# Designing a minibinder for a bacterial Uma2 family endonuclease

Target, a Uma2 family endonuclease or one domain of it: MFLAIERHVEANKLGEVFFAPVDVVLDEKNVVQPDLVFVSAANAGLLERRGIIGPPDLLVEIISASSLRRDRYDKRELYARFAVKEYWLADVANRSLEVLTLKPAAYQLLSCATNAGRIRSEVLPGFELDLASLD

Starting binder, 86 residues: STAEEALERQDLSPEEHQEIIDAFKELAKDVDSPEVDEALEELREMARKGDTLFEVNRMPSERIMKSRNPGFIAALLALLEVMRHR

This is the structural model for those sequences.
């Protein structure tokens, strides 16, 4: 999945992808370490020497049973408050991917797949991923 | 602040840079490709410049995309994992 995102971004010159370890500073009290970050070319001003300062276009989290409530409730609310455009929840154990897109009041489910199926993204125009093609 | 602490952790000492270089040497020791030497030289240059962990991270991320050598890609993925646990 992460390589598919990177290849699409590179091929279409959409911006930059960062894999963990990466710090995203949303404000003085809110710093997160997502598994993947996408920063669009228009948003490149967020990139500084020590990390990403401000809300990126896309954050991806790989969730586990121990982090499920934090990722589905706390981080979802946090990212919406700072206007992160898309938030993806990847669950390796359940072989699922949920793509959440920010609307004026809250995230809405844009695309999801379990075991198989295609997912789409608004911040990655033309991106499609068939979960059946992944390991 | 939380932000200041996170940002300070991005600064690498000369010793920490050397640890990253040494880790990659070990991870890639059996990989026979000029890409290994190129990546090592890039890591050494970043160490000389005093690059941050965030800046160092960009090297393996970019090279994974462009390489066709599975052993080199595996060494870069392992390096990212080492850097993640710092």
């Amino acid at each position: 999945m992460f390589l598919a995102i990177e290849r699409h971004v590179e091929a279409n010159k959409l911006g930059e992808v960062f894999f963990a370890p990466v710090d995203v500073v949303l404000d003085e009290k809110n710093v997160v370490q997502p598994d993947l970050v996408f920063v669009s070319a228009a948003n490149a001003g967020l990139l500084e020497r020590r990390g990403i300062i401000g809300p990126p276009d896309l954050l991806v989290e790989i969730i586990s049973a121990s982090s499920l409530r934090r990722d589905r409730y706390d981080k979802r609310e946090l990212y919406a408050r700072f206007a992160v455009k898309e938030y993806w929840l990847a669950d390796v154990a359940n072989r699922s991917l949920e793509v959440l897109t920010l609307k004026p009041a809250a995230y809405q489910l844009l695309s999801c797949a379990t075991n198989a199926g295609r997912i789409r993204s608004e911040v990655l125009p033309g991106f499609e991923l068939d979960l059946a093609s992944l390991d | 602040s939380t932000a200041e602490e996170a940002l300070e952790r991005q600064d690498l000492s000369p010793e920490e840079h050397q640890e990253i270089i040494d880790a990659f040497k070990e991870l890639a020791k059996d990989v026979d490709s000029p890409e290994v030497d190129e990546a090592l030289e890039e890591l050494r240059e970043m160490a000389r410049k005093g690059d941050t962990l965030f800046e160092v991270n960009r090297m393996p991320s970019e090279r994974i995309m462009k390489s066709r050598n599975p052993g080199f890609i595996a060494a870069l993925l392992a390096l990212l994992e080492v850097m993640r646990h710092r």

The site on the target combines a hydrophobic stretch from F18 to V22, a loop carrying R49 and R50, a turn around E28 and a helix bearing E6, R7 and E10. The binder meets it mainly with helices 1, 4 and 5. Below, residues are the binder's unless assigned to the target.

All structures, and all verdicts on whether binding rises, falls or holds, are computed rather than measured.

## Step 1: T2E, F54S and N57V

Problem: How does the starting design, our current lead, respond to T2E in helix 1 with F54S and N57V in helix 4?

Solution: It ranks far worse, and no reliable pose emerges. In the lead, T2 lies against target K29 and V31, F54 nestles among target F18, V22 and E48 to I52, and N57 hydrogen-bonds to the backbone of target F19 and P21. Serine cannot fill an aromatic ring's space and valine's side chain cannot hydrogen-bond, but the mutations cannot be judged separately.

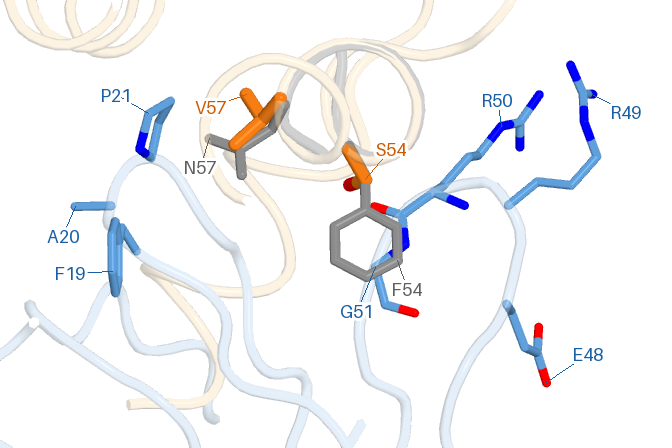
F54S and N57V laid onto the earlier pose near target F19 to P21 and E48 to G51, with old side chains gray, new ones orange and target residues blue. In every panel, a dashed line is a polar contact in that particular model; the text counts only contacts that most of the models share.

## Step 2: Q10S and R58Q

Problem: What follows from shortening Q10 in helix 1 and neutralizing R58 in helix 4?

Solution: Predicted binding is about unchanged, and the lead stays. Q10 hydrogen-bonds to target D23, whereas S10 bonds to the backbone of target R50. Q58 still rests against target F18 but loses the salt bridge to target E16. A new bridge from R9 to target D23 may compensate.

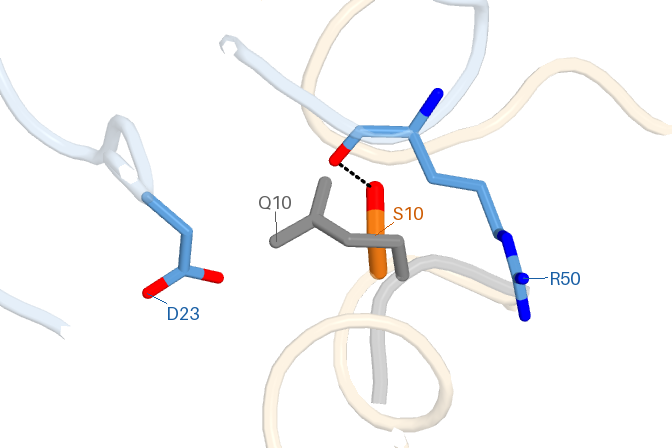
Q10S with target D23 and R50.

## Step 3: Q10W and L80M

Problem: How do tryptophan at position 10 and methionine at position 80, in helix 5, fare?

Solution: The pair comes out behind in the prediction. W10 still hydrogen-bonds to target D23 but leans on target P21 instead of R50. M80 only grazes target F19, which L80 sits against, and M83 loses target P21. Looser packing along helix 5 may outweigh the contacts gained.

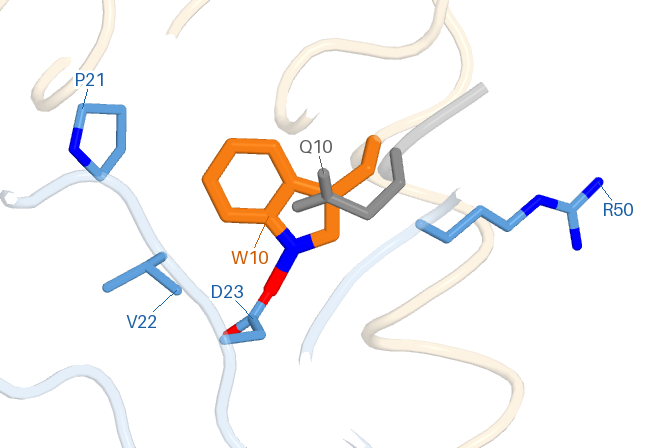
Q10W with target P21, V22, D23 and R50.

## Step 4: M65R

Problem: What does exchanging methionine for arginine in helix 4 do?

Solution: The design is predicted to bind better and becomes the current lead. M65 lies against target E6, R7 and E10. R65 keeps the packing with both glutamates and adds salt bridges to them, which likely explains the gain from this lone mutation.

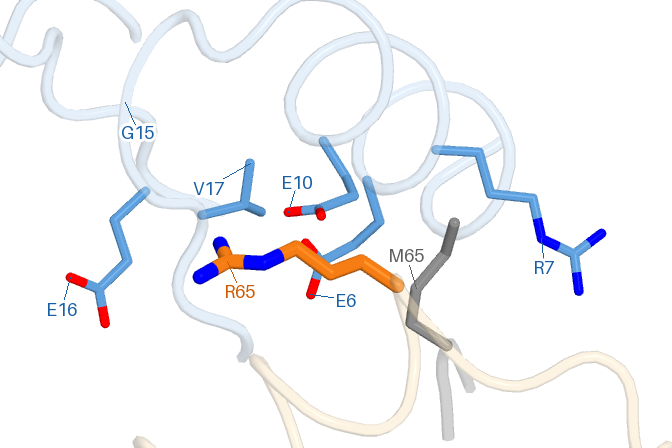
M65R with target E6, R7, E10 and G15 to V17.

## Step 5: L7R, Q10R and S61D

Problem: What happens with two arginines in helix 1 and an aspartate in helix 4?

Solution: The variant falls far behind in the prediction, with no dependable placement. In the lead, L7 touches target V25, R50 and I53, Q10 also meets target R50, and S61 skims target E6 and F19. Each new charge could face a like charge, and L7R gives up hydrophobic packing, though no single cause is established.

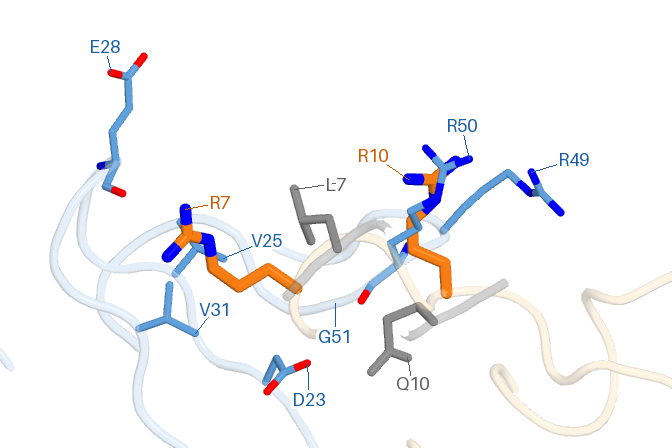
L7R and Q10R laid onto the earlier pose near target D23, V25, E28, V31 and R49 to G51.

## Step 6: Q10D and T52D

Problem: How do aspartates fare at position 10 and in the loop before helix 4?

Solution: The modelled interface deteriorates. D10 replaces a hydrogen bond to target D23 with a probably repulsive pairing of acids. D52 loses threonine's packing and hydrogen bond with target R49, only brushing target R50. G50 also loses its bond to target R49.

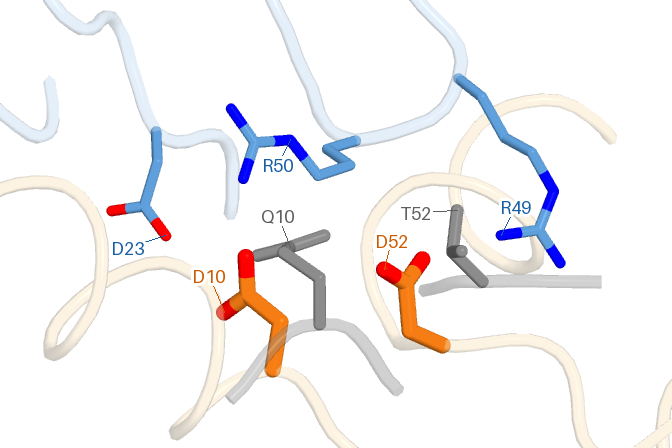
Q10D and T52D with target D23, R49 and R50.

## Step 7: R9K

Problem: Does it matter which basic residue occupies position 9 of helix 1?

Solution: The two rank about level, so the lead keeps R9. Neither makes a lasting contact with the target here, and the charge is preserved.

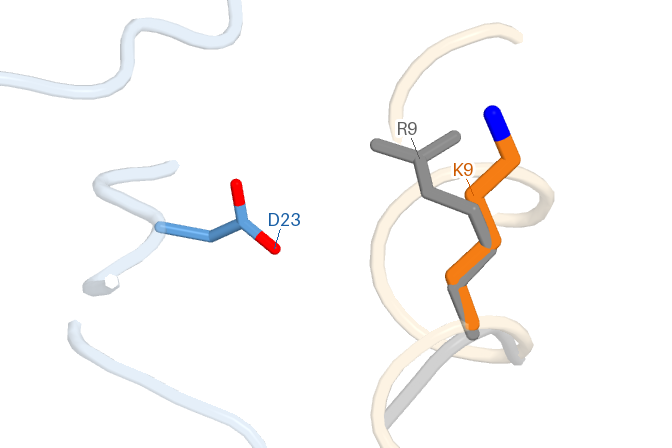
R9K with target D23.

## Step 8: E19N and P70E

Problem: What comes of removing an acid from helix 2 and replacing a proline in helix 5 with one?

Solution: This variant ranks better and takes over as the current lead. Neither position steadily touches the target, before or after. S1 gains a hydrogen bond to target E28, but the contacts do not explain how these mutations help.

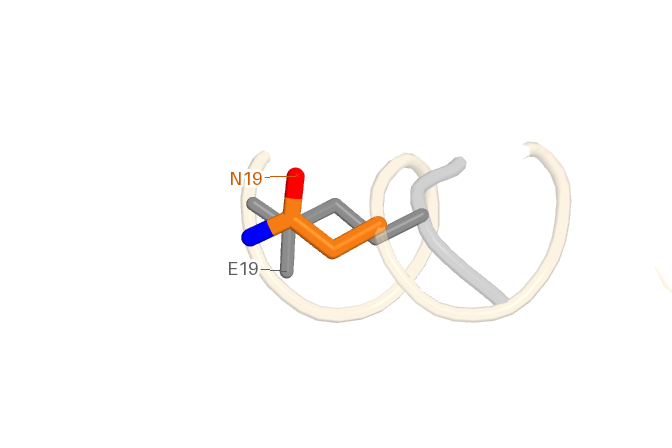
E19N, with no target residue close enough to be drawn.

## Step 9: S1R, E55Q and I73E

Problem: What is the effect of changing charges at the N-terminus and in helices 4 and 5?

Solution: The design is predicted to bind worse. R1 forms a salt bridge with target D23 in place of serine's bond to target E28, and T2 loses its hold on target E28, K29 and V31. Q55 gives up the salt bridge to target R49, and E73 loses a faint contact with target R7. The displaced N-terminus is one plausible cause.

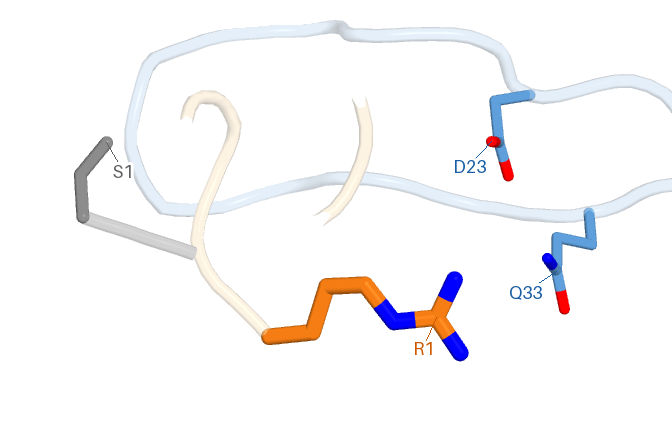
S1R with target D23 and Q33, the old binder laid onto the new pose.

## Step 10: S61T and V82K

Problem: What do an added methyl group in helix 4 and a lysine in helix 5 change?

Solution: The prediction hardly moves, and the lead stays. Like serine, T61 only skims target E6, V17 and F19, while position 82 has no steady contact either way. S1 loses target E28 and T2 loses target V31 without evident cost.

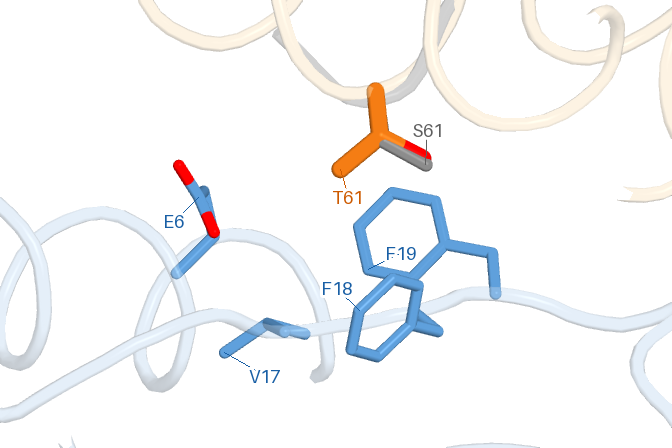
S61T with target E6, V17, F18 and F19.

## Step 11: R65M and E81Y

Problem: What if methionine returns to position 65 while tyrosine enters helix 5?

Solution: The modelled interface deteriorates sharply. M65 lies against target E6, R7 and E10 but cannot form arginine's salt bridges, consistent with step 4. L7 also loses target I53, and I64 loses target F19. Position 81 makes no steady contact, although an indirect effect of the tyrosine remains possible.

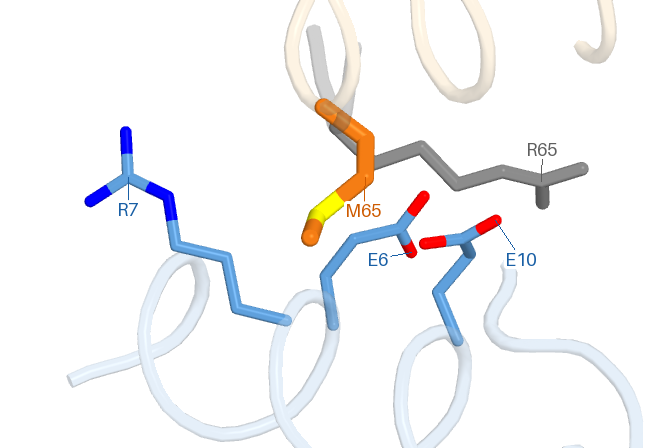
R65M with target E6, R7 and E10.

## Step 12: F54Y

Problem: What does adding a hydroxyl to the ring at position 54 do?

Solution: The design is predicted to bind far worse. Y54 keeps most of phenylalanine's neighbours, including target F18 and V22, but loses target I52, while L7 loses target I53. The pocket probably has too little room, or no suitable partner, for a polar tip.

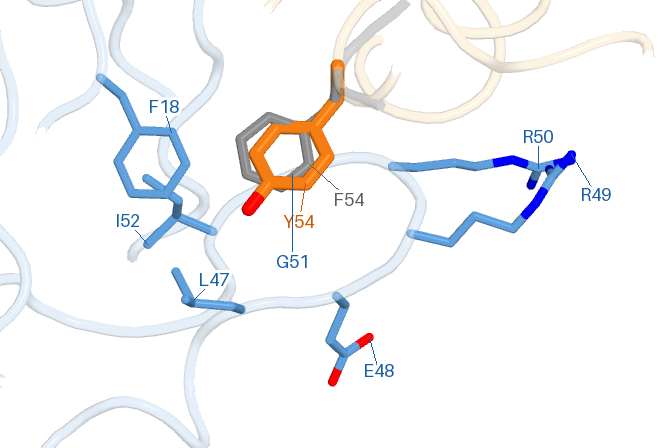
F54Y with target F18 and L47 to I52.

## Step 13: T2H and E55D

Problem: How does the lead take histidine at position 2 and a shorter acid at position 55?

Solution: It ranks far worse, and its pose becomes uncertain. In the lead, T2 makes a backbone-to-backbone hydrogen bond with target E28, and E55 lies along target R49 in a salt bridge. Histidine may fit the turn poorly, or aspartate may be too short to rest against the arginine.

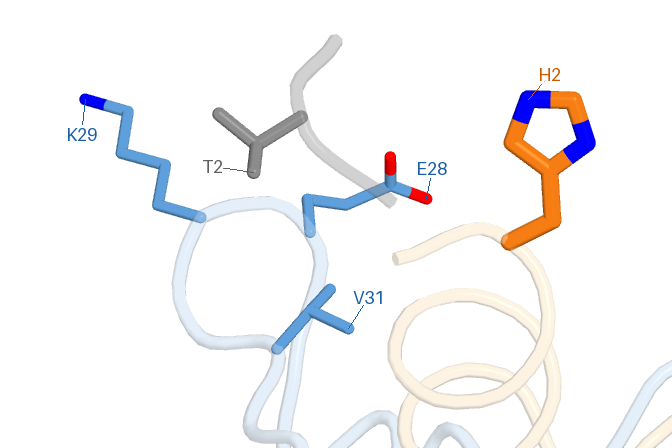
T2H laid onto the earlier pose near target E28, K29 and V31.

## Step 14: T52D and L77M

Problem: How does T52D fare when paired with L77M in helix 5?

Solution: The pair comes out far behind in the prediction. D52 gains a salt bridge with target R50 but abandons target R49, and L7 loses target V25 and I53. M77 meets target F19 just as leucine does. Together with step 6, this casts suspicion on T52D, though it is never tested alone.

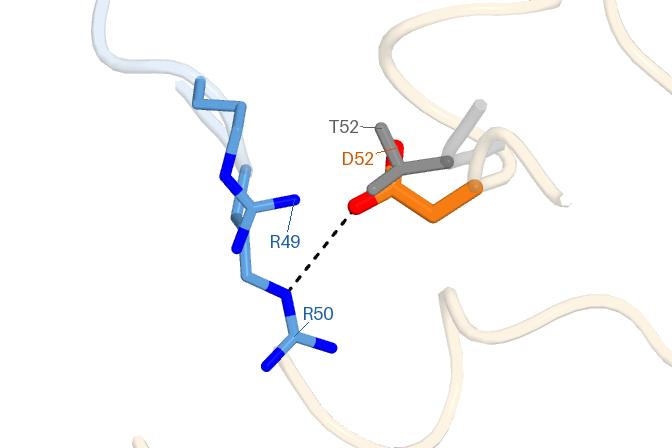
T52D with target R49 and R50.

## Step 15: D11Q, E55Q and L80I

Problem: What results from neutralizing D11, just after helix 1, and E55, while swapping L80 for isoleucine?

Solution: The variant ranks worse. Q11 loses the salt bridge to target R50, and Q55 loses the one to target R49 while still resting against it. I80 keeps target F19, but T2 loses its backbone bond to target E28. Removing both acids from this basic loop may be too costly.

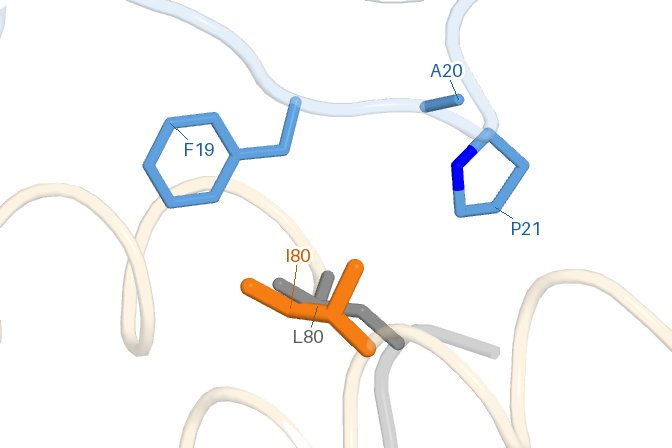
L80I with target F19, A20 and P21.

## Step 16: E55Q, P60I and E62R

Problem: What do three mutations together in helix 4 do?

Solution: The modelled interface improves greatly, and this becomes the current lead. Q55 stays against target R49 without a salt bridge, so that bridge is dispensable here. Neither I60 nor R62 makes a steady contact, but E62R removes an acid close to target E16, and replacing proline may regularize the helix. R58 now reaches target L47, and the backbones of I64 and R65 hydrogen-bond to target R7. No one mutation can be credited.

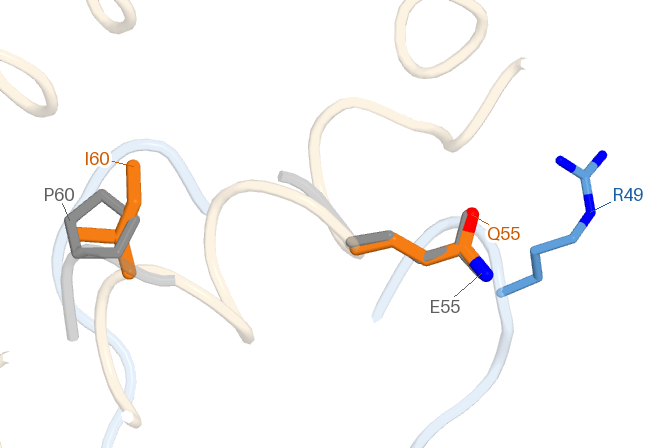
E55Q and P60I with target R49.

## The final design

The best design overall carries M65R, E19N, P70E, E55Q, P60I and E62R. It ranks far better than the start, with a confidently predicted interface.

Final binder: STAEEALERQDLSPEEHQNIIDAFKELAKDVDSPEVDEALEELREMARKGDTLFQVNRMISRRIRKSRNEGFIAALLALLEVMRHR

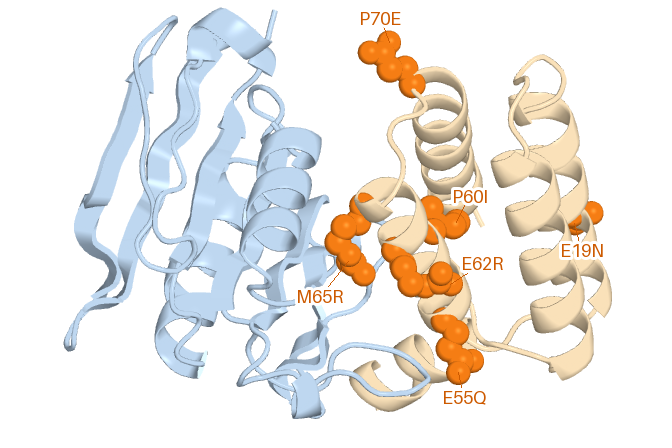
The final complex, with the target pale blue, the binder pale orange and side chains that differ from the start as orange spheres.

## What this target wants

The predictions favor phenylalanine at position 54, in the pocket by target F18, V22 and I52, and arginine at position 65, against target E6 and E10. These preferences have the clearest support, since each is tested by a single mutation.

With less certainty, they favor keeping hydrophobic L7 against target V25 and I53, and L77, L80 and M83 over target F19 and P21. Among polar residues, the favored design retains T2 at the target's E28 turn, T52 and N57 bonding to the target backbone, acidic D11 beside target R49 and R50, and basic R84 beside target D35. Position 10 appears to suit a neutral polar side chain, and position 55 can take glutamine.

The predictions argue against tyrosine at position 54 and, more tentatively, aspartate at 52, proline at 60 and acids facing target acids at 10 or 62. A new salt bridge is no guarantee of better predicted binding when existing packing and hydrogen bonds are lost along the way.